# Mutating an antibody Fv against Q9LSS7

We began with an antibody Fv that had no settled position on its target, the protein with UniProt accession Q9LSS7. Every structure and binding effect here was computed, not measured.

The target: MGNTSDDDKILSYEDVVLRRSDLDILNGPIFLNDRVIEFYLSFLSTVHSSTTISLIPPSIAFWISNCPDTEYLKDFMKPLNLRDKDLLILPVNDNSNVEVAEGGLHWSLLVYYKEANTFVHHDSYMGVNRWSAKQLFKAVSPFVSNGDASYKECTDTPQQKNGYDCGVFLLATARVICEWFSSGGMKNRDELWFANVKETVPDLVNHLREEILALIKKLMSESVSK

The starting Fv: VH: QVQLQESGPGLVKPSQTLSLTCSFSGFSLSTSGVSVGWIRQPSGKGLEWLAYIYWDDDKSYNPSLKSRLTISKDTSKNQVSLKITSVTAADTAVYFCARYPASTFDYWGQGTLVTVSS VL: DIQMTQSTSSLSASVGDRVTITCRASQGISNYLSWYQQKPGKAVKLLIYYASSLQSGVPSRFSGSGSGTDYTLTISSLQQEDFATYFCQQSYSTPYTFGQGTKLEIK

The two are predicted to dock like this:
């Protein structure tokens, strides 16, 4: 990924520290890393500053999926107050092997919507992250529901056209769902955000790297002024 | 249930335009996430991807051939067409169409041989 | 362009043998690697996608593995109908490129 000679810190945003190599990732035809994903989820959290939305960082979602001890998981999950949230945005990664240093290679999105008591999995490369999403669902479900939450694979999720944009699809989908929720949420129980995602994400993905890069540069400029 | 079939001229003279049609059933190009592409194989040689067209009419071409290729679709007929201009003997190959969901060619046609010869 | 190399162009094996076919990419392709089976006069058949995911309708004796630049197709117990040419293909970035093929022949 980066190395010490080209990896200077360029921005501190909320709890995320971005580095010079993160700009190169956004410019290239390369996988988005955890830092870029966490940065933009954190930005969406700021833009949609609701106490009832939680956008979970990739590192937290990974830890939840892979925690072997149910008592530790309970103690970890209690302070998160997930039961009080109406919308949860959870990044999914296919790295389930904690012994492998390089982590997973495919990103997707798991979303919980309290009003429907349903987890929905959005995968831009269908079928790839189904097992990982199910593991995350099973780990999180007890902490958001009094009864059994439903699990759904959204088969209408926009599909990626290359091998490196899955993180971009994750972020675009998260953004569209946050906008849907902030605009009033469910009008039709059967549709949720699915039509909005289907209609908006393909075009958004074509520009999102450029938007994120411009956002980082803007924030860097504001940070120096301060 | 998913089936694709190529049709083409069989024989084409040098410098002419090669036109190919892929007719398919069991799916529609109006479905998000589905595209159809073209791959060719010269005799005894490897496979070479040519182009594909998405459900939203976006297109991608092999850069080495881009100036000679045109891909198009007719969603109502369940057809995708490929044109290759200014053909030479190097364009002699078996031409395949295939369905391309999510970065993979999951169903292929049987192929059609095109020979470029005077 | 990402080059895909299958170092072995031909393998001889007997029914019941375990066979491995290898594929190397010129750069990391993040498991965006598919395996195809080609028989003369027949439609090409997808076997494996995303390095290790088995396509629907493909027998479980086929499996895929690998990561980064190095990938492997395994046939655990070779059947008469498995004699064919096998291609790998990267779908990480355009142009999508194929290995040269490995022809599996009866011994």
């Amino acid at each position: 990924m980066g190395n010490t000679s080209d990896d200077d810190k360029i921005l501190s945003y909320e709890d995320v520290v971005l580095r010079r190599s993160d700009l190169d990732i956004l410019n290239g035809p390369i996988f988005l890393n955890d830092r870029v994903i966490e940065f933009y989820l954190s930005f969406l959290s700021t833009v949609h500053s609701s106490t009832t939305i939680s956008l979970i960082p990739p590192s937290i979602a990974f830890w939840i999926s892979n925690c072997p001890d149910t008592e530790y998981l309970k103690d970890f999950m209690k302070p998160l107050n997930l039961r009080d949230k109406d919308l949860l945005i959870l990044p999914v990664n296919d790295n389930s092997n904690v012994e492998v240093a390089e982590g997973g290679l495919h990103w997707s999105l798991l979303v919980y919507y309290k009003e429907a008591n349903t987890f929905v999995h959005h995968d831009s490369y269908m079928g790839v992250n189904r097992w990982s999403a199910k593991q995350l669902f099973k780990a999180v479900s007890p902490f958001v529901s009094n009864g059994d939450a439903s699990y759904k694979e959204c088969t209408d999720t926009p599909q990626q056209k290359n091998g490196y944009d899955c993180g971009v699809f994750l972020l675009a989908t998260a953004r569209v769902i946050c906008e849907w929720f902030s605009s009033g949420g469910m009008k039709n129980r059967d549709e949720l955000w699915f039509a909005n995602v289907k209609e908006t994400v393909p075009d958004l993905v074509n520009h999102l790297r450029e938007e994120i890069l411009a956002l980082i540069k803007k924030l860097m400029s504001e940070s120096v002024s301060k | 249930q998913v089936q694709l079939q190529e049709s083409g001229p069989g024989l084409v003279k040098p410098s002419q335009t090669l036109s190919l049609t892929c007719s398919f059933s069991g799916f529609s190009l109006s479905t998000s996430g589905v595209s159809v592409g073209w791959i060719r194989q010269p005799s005894g040689k490897g496979l070479e991807w040519l182009a594909y067209i998405y459900w939203d009419d976006d297109k991608s071409y092999n850069p080495s051939l881009k100036s000679r290729l045109t891909i198009s679709k007719d969603t109502s007929k369940n057809q995708v067409s490929l044109k290759i201009t200014s053909v030479t003997a190097a364009d002699t190959a078996v031409y395949f169409c295939a369905r391309y969901p999510a970065s993979t060619f999951d169903y292929w046609g049987q192929g059609t041989l095109v020979t470029v010869s005077s | 362009d990402i080059q895909m190399t299958q170092s072995t162009s031909s393998l001889s094996a007997s029914v019941g043998d375990r066979v491995t076919i290898t594929c190397r990419a010129s750069q990391g392709i993040s498991n965006y690697l598919s395996w195809y089976q080609q028989k003369p006069g027949k439609a090409v058949k997808l076997l494996i996608y995303y390095a290790s995911s088995l396509q629907s309708g493909v027998p479980s004796r086929f499996s895929g593995s690998g990561s980064g630049t190095d990938y492997t197709l395994t046939i655990s117990s070779l059947q008469q109908e498995d004699f064919a040419t096998y291609f790998c293909q990267q779908s990480y970035s355009t142009p999508y490129t194929f290995g040269q093929g490995t022809k599996l022949e009866i011994k």

HC and LC mark the antibody's heavy and light chains, each numbered sequentially. Every round started from the parent, the best design up to that point.

## Round 1: HC W55Q/A102S and LC Y50Q

Two aromatics, in CDR-H2 and CDR-L2, became glutamines, and a CDR-H3 alanine became serine. None had reliable contacts. Predicted binding was unchanged, and the Fv remained unplaced, so the starting design stayed.

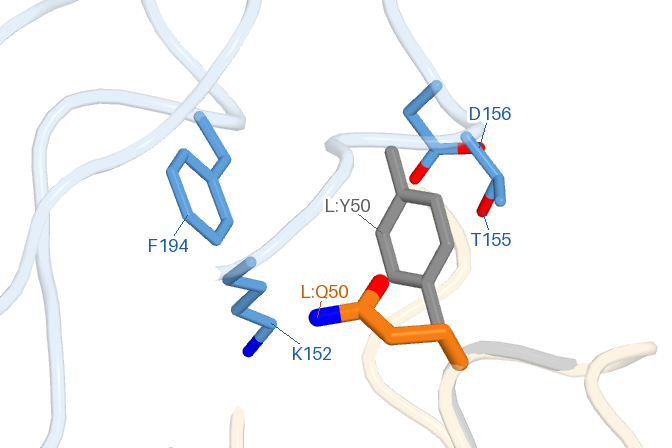
LC Y50Q near target Lys152, Thr155, Asp156 and Phe194, with the old binder overlaid on the new pose (old side chain gray, new orange, target blue). Only one of the repeated predictions is pictured each time, with dashes for its possible hydrogen bonds; the description keeps to bonds found in a majority of the models.

## Round 2: HC Y54N and LC Y50L

Next, tyrosines without established partners in CDR-H2 and CDR-L2 gave way to asparagine and leucine. Predicted binding was just as poor. No clear pose emerged, and both mutations were dropped.

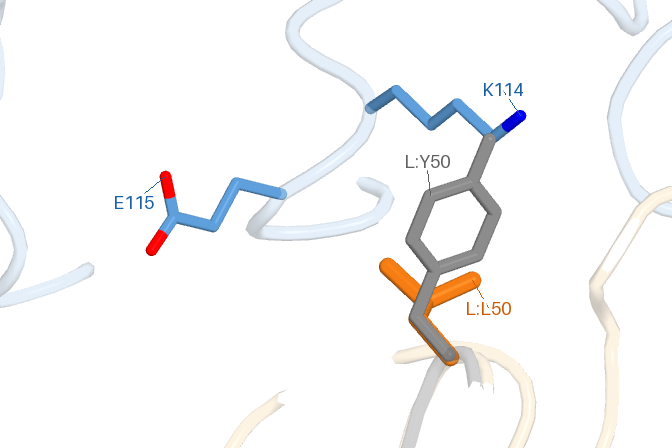
LC Y50L near target Lys114 and Glu115, with the old binder overlaid on the new pose.

## Round 3: HC S35G and LC S53T/Q55E

CDR-H1 lost a serine side chain, while CDR-L2 gained a methyl group and a negative charge, all at positions without known contacts. Predicted binding improved, making this the parent. The pose was still uncertain, so contacts could not explain why.

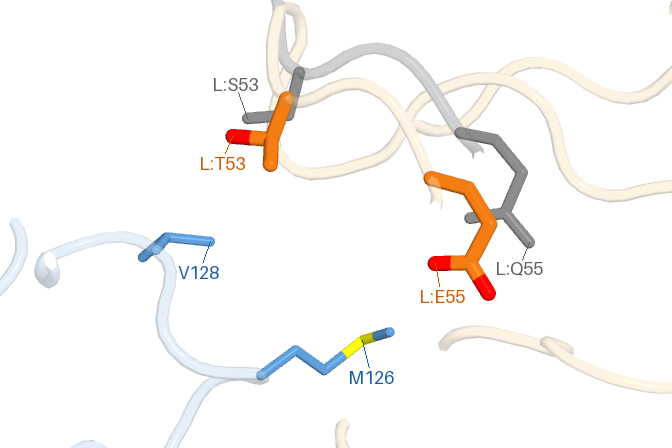
LC S53T/Q55E near target Met126 and Val128.

## Round 4: HC V34M and LC T53S/E55Q

In this still unplaced parent, both CDR-L2 mutations were reversed and a CDR-H1 valine became methionine. Predicted binding was probably reduced, and the parent stayed. There was no dependable structure to suggest a cause.

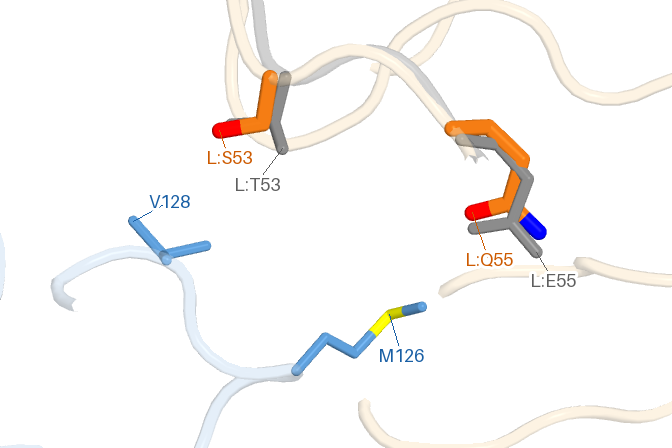
LC T53S/E55Q near target Met126 and Val128.

## Round 5: LC N31T/Y32F/S34V/S91H

Three CDR-L1 residues became less polar and a CDR-L3 serine became histidine, again with no known contacts to lose. The prediction was a probable loss, and the set was discarded. The pose remained unresolved, as did the reason.

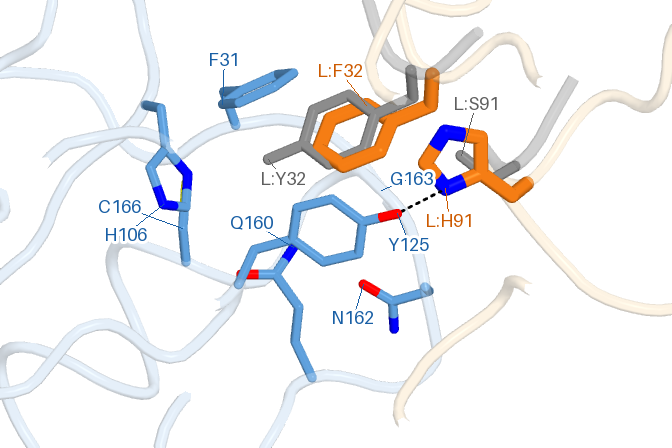
LC Y32F/S91H among target residues including His106, Tyr125 and Gln160.

## Round 6: LC G28R/S30T/T53S/E55Q/T94D

CDR-L1 received arginine and threonine, CDR-L2 reverted, and CDR-L3 received aspartate. The old residues had no assignable partners. The result was a large predicted gain and a new parent.

Now we could see an interface. LC Arg28 formed a salt bridge with target Glu102, LC Thr30 grazed target Gly104 and Gly163, and LC Ser53 brushed target Val128. LC Gln55 and LC Asp94 made no lasting contact. The charge pair may have anchored CDR-L1, although five mutations arrived together.

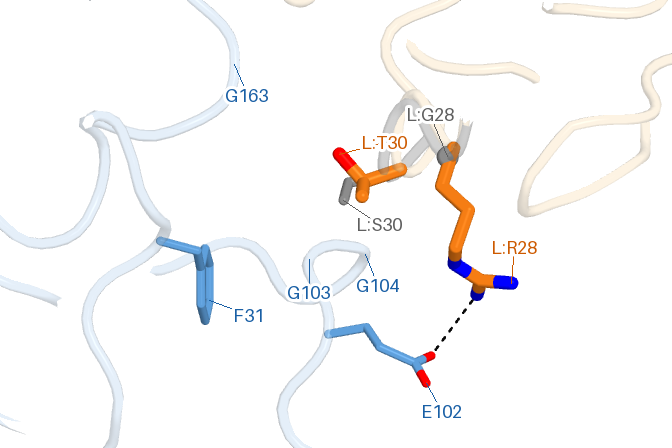
LC G28R/S30T near target Glu102, Gly103, Gly104 and Gly163.

## Round 7: HC P101V and LC R28N/Y32T

HC Pro101, in CDR-H3, had skimmed target Met126, and LC Arg28 had paired with target Glu102. LC Tyr32 had rested against target Tyr125 and Gly163 while hydrogen-bonding to target Gln160.

Replacing all three sharply reduced predicted binding, so the parent stayed. The defined pose vanished, plausibly because asparagine lacks the charge for a salt bridge and threonine lacks the reach of an aromatic ring.

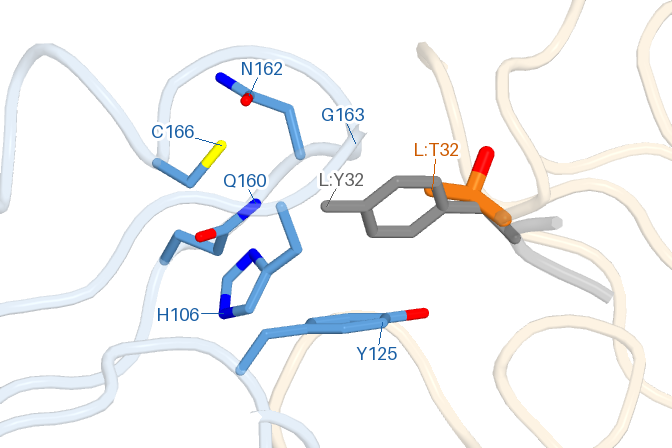
LC Y32T near target His106, Tyr125, Gln160 and Gly163.

## Round 8: HC S30D/G33S and LC D94T

In CDR-H1, HC Gly33 had lightly touched target Gln159; HC Ser30, like LC Asp94, had no steady partner. These mutations were expected to enhance affinity greatly, and all were carried forward.

HC Ser33 nestled against target Asp156, hydrogen-bonding to its side chain and backbone, while HC Asp30 grazed target Lys198. Elsewhere, HC Tyr52 and HC Tyr100 closed on target Lys161, which lost its salt bridge to HC Asp56. HC Ser103 took over from HC Thr104 in bonding to target Tyr125. The new serine hydroxyl seemed a likely contributor, but it was never tested alone.

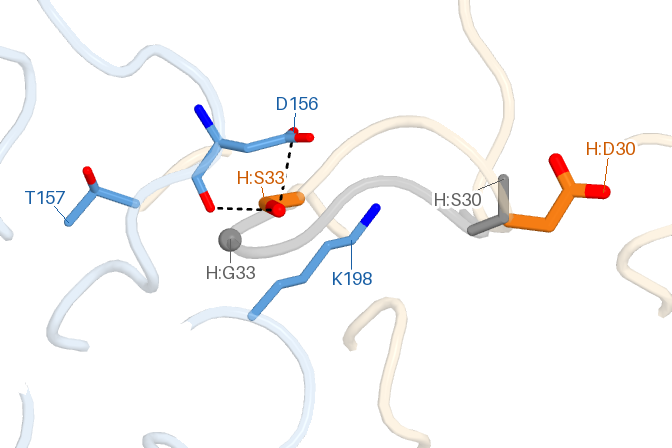
HC S30D/G33S near target Asp156, Thr157 and Lys198, with the old binder overlaid on the new pose.

## Round 9: HC Y52H/W55D and LC Y32N

Three aromatics became smaller, polar residues. HC Tyr52 had leaned on target Lys161, HC Trp55 on target Lys198 and Pro202, and LC Tyr32 on target Tyr125 and Gly163. A large predicted loss left the parent in place.

Both new HC residues lost touch with the target, and CDR-H1 contacts shifted. LC Asn32 lay against target Gly163 and bonded to its backbone, but missed target Tyr125 and Gln160. Together, the rings probably supplied surface that smaller groups could not replace.

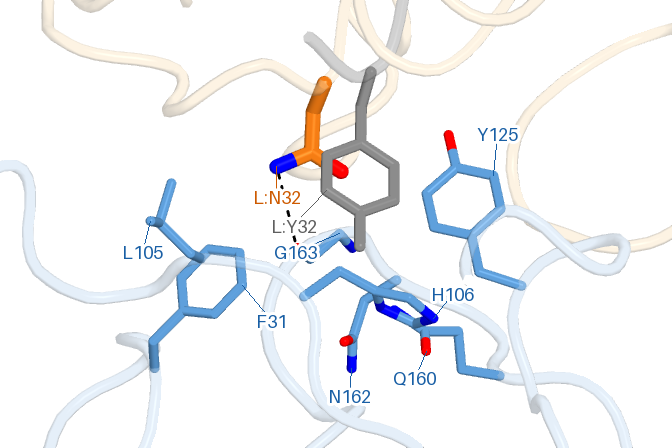
LC Y32N near target His106, Tyr125, Gln160 and Gly163.

## Round 10: LC S34A

This single mutation removed a CDR-L1 hydroxyl that had no regular target contact. Predicted binding was essentially unchanged, and the parent stayed. Alanine found no partner either. Contacts from HC Ser33 to target Asp156 thinned, and HC Thr104 left target Met126, apparently at little cost.

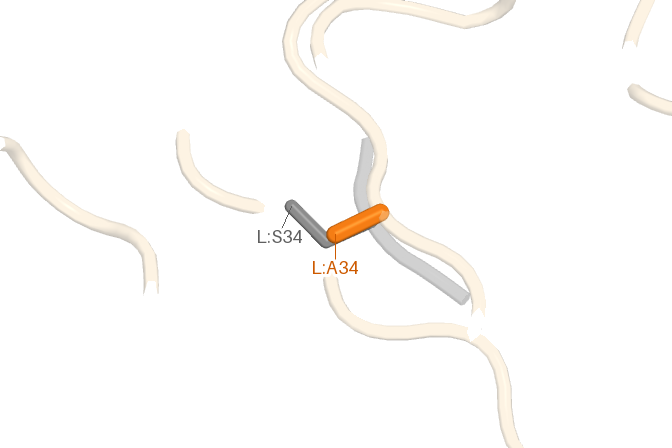
LC S34A, with no target residue close enough to draw.

## Round 11: HC D30S and LC N31T/S93N

HC Asp30 had grazed target Lys198, LC Asn31 had rested on target Leu105, and LC Ser93 had brushed target Tyr164. Predicted affinity hardly moved, and nothing was kept.

HC Ser30 still grazed the lysine, LC Thr31 lost contact, and LC Asn93 skimmed target Asn162 and Tyr164. Extra contact between LC Arg28 and target Glu102 may have offset the losses.

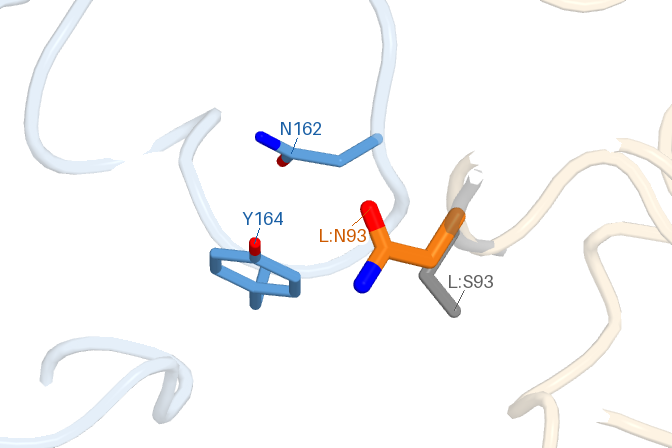
LC S93N near target Asn162 and Tyr164.

## Round 12: LC S34A/T94E

The CDR-L1 alanine returned, alongside a CDR-L3 glutamate. Neither old residue had steadily touched the target. Predicted binding improved slightly, and this became the parent.

LC Glu94 just reached target Lys161. HC Thr104 regained its bond to target Tyr125, and CDR-L1 traded packing against target Leu105 for Gly104. Since S34A alone had been neutral, glutamate was the likelier cause, perhaps carrying its charge nearer the lysine than the earlier aspartate could.

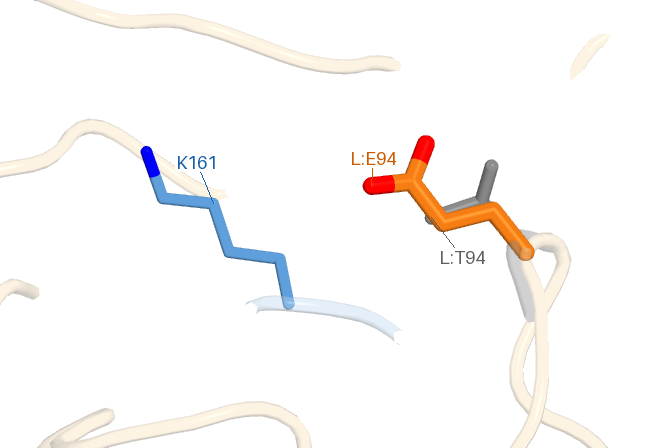
LC T94E near target Lys161.

## Round 13: HC Y54E/A102L

HC Tyr54 had lain against target Lys161. HC Ala102 had fitted among target Tyr125, Met126 and Gln159, its backbone bonding to that tyrosine. The pair was expected to reduce affinity severely and was dropped.

The Fv no longer held a clear position. Leucine may have overfilled a tight space, or glutamate may have been a poor substitute for the ring; this round could not separate them.

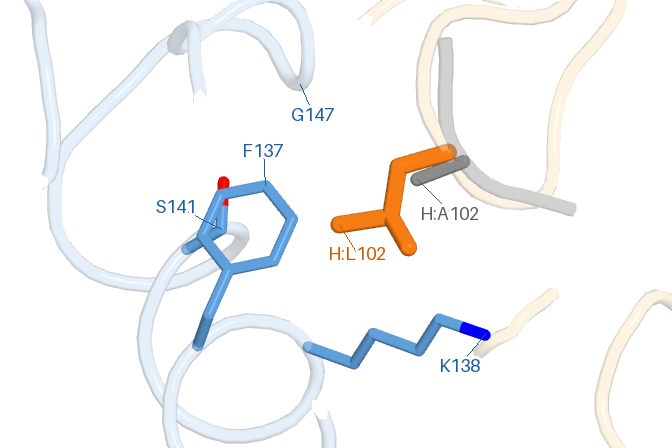
HC A102L near target Phe137, Lys138, Ser141 and Gly147, with the old binder overlaid on the new pose.

## Round 14: HC D30S/D57K and LC N31H

Neither HC aspartate had a steady partner in this parent, and LC Asn31 only skimmed target Gly104. There was no clear predicted gain or loss, so the parent stayed.

HC Ser30 brushed target Lys198, and HC Lys57 stayed free. LC His31 settled against target Leu105, perhaps balancing lost CDR-L1 contacts with target Gly104 and His106.

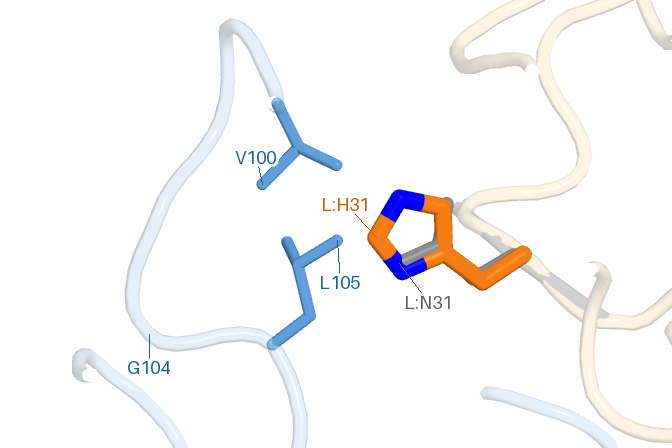
LC N31H near target Val100, Gly104 and Leu105.

## Round 15: HC D56W

A CDR-H2 aspartate that had just reached target Pro202 became tryptophan. Predicted binding stayed level, and the mutation was not kept.

The ring lay against target Glu199 and CDR-H1 gained hydrogen bonds, but HC Ser33, LC Tyr32 and LC Tyr50 each lost one. The added bulk seemed merely to redistribute contacts.

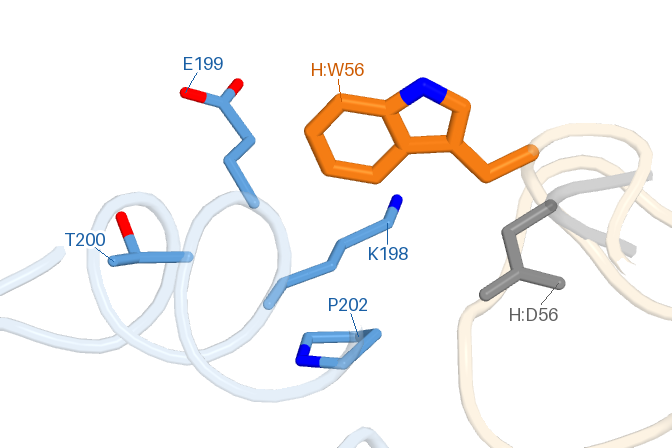
HC D56W near target Lys198, Glu199, Thr200 and Pro202.

## Round 16: HC D30S/D57K and LC A51T

The HC pair from round 14 returned with a CDR-L2 threonine, all replacing residues without lasting contacts. Predicted binding was about the same, and the parent remained. HC Ser30 grazed target Lys198, the other two stayed free, and LC Thr30 eased off target Gly104. These positions were probably too peripheral to matter much.

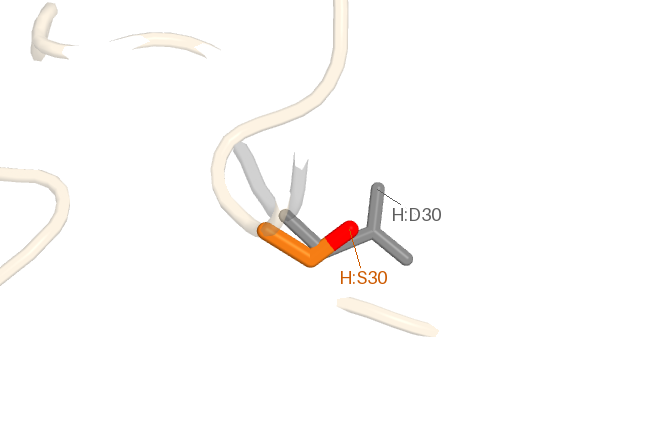
HC D30S, with no target residue near enough to show.

## Round 17: HC D30S/D57R and LC A51T

The same three unengaged residues were mutated, now with arginine at HC position 57. Predicted affinity was again effectively unchanged, and the parent was retained. HC Ser33 added a backbone bond to target Asp156, but arginine, like lysine, found no partner, suggesting that charge mattered little there.

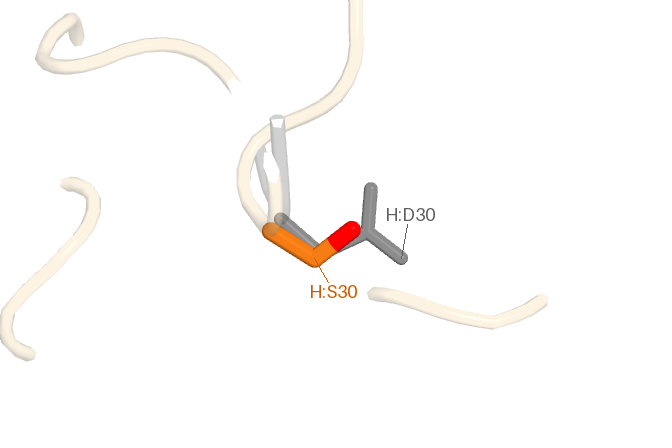
HC D30S, with no target residue within drawing range.

## HC S30D/G33S/S35G and LC G28R/S30T/S34A/T94E together

The best design came from round 12. It carried these seven mutations, with a confidently modelled interface and a large predicted gain over the start.

Its sequence: VH: QVQLQESGPGLVKPSQTLSLTCSFSGFSLDTSSVGVGWIRQPSGKGLEWLAYIYWDDDKSYNPSLKSRLTISKDTSKNQVSLKITSVTAADTAVYFCARYPASTFDYWGQGTLVTVSS VL: DIQMTQSTSSLSASVGDRVTITCRASQRITNYLAWYQQKPGKAVKLLIYYASSLQSGVPSRFSGSGSGTDYTLTISSLQQEDFATYFCQQSYSEPYTFGQGTKLEIK

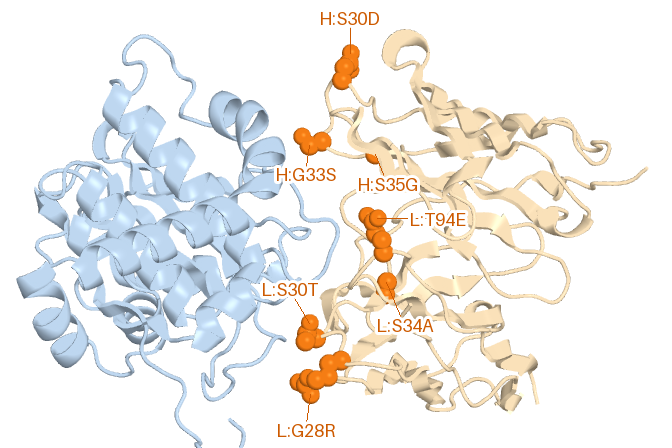
The final complex, with the target pale blue, the binder pale orange and side chains differing from the start as orange spheres.

So what did this target want? The predictions favored surrounding target Lys161 with rings and acids: HC Tyr52, Tyr54 and Tyr100 against it, HC Asp58 in a salt bridge, LC Tyr96 bonding to its backbone, and LC Glu94 nearby. Around target Tyr125 and Met126, they favored the compact HC Pro101, Ala102, Ser103 and Thr104, flanked by LC Tyr32, Tyr49 and Tyr50. Farther out, they favored a positive charge at LC position 28 for target Glu102 and a small hydrogen-bond donor at HC position 33 for target Asp156.

HC positions 30, 56 and 57 and LC position 31 tolerated substitution. What the predictions argued against were combinations that stripped contacting aromatics, including those that also removed the CDR-L1 arginine or enlarged HC Ala102.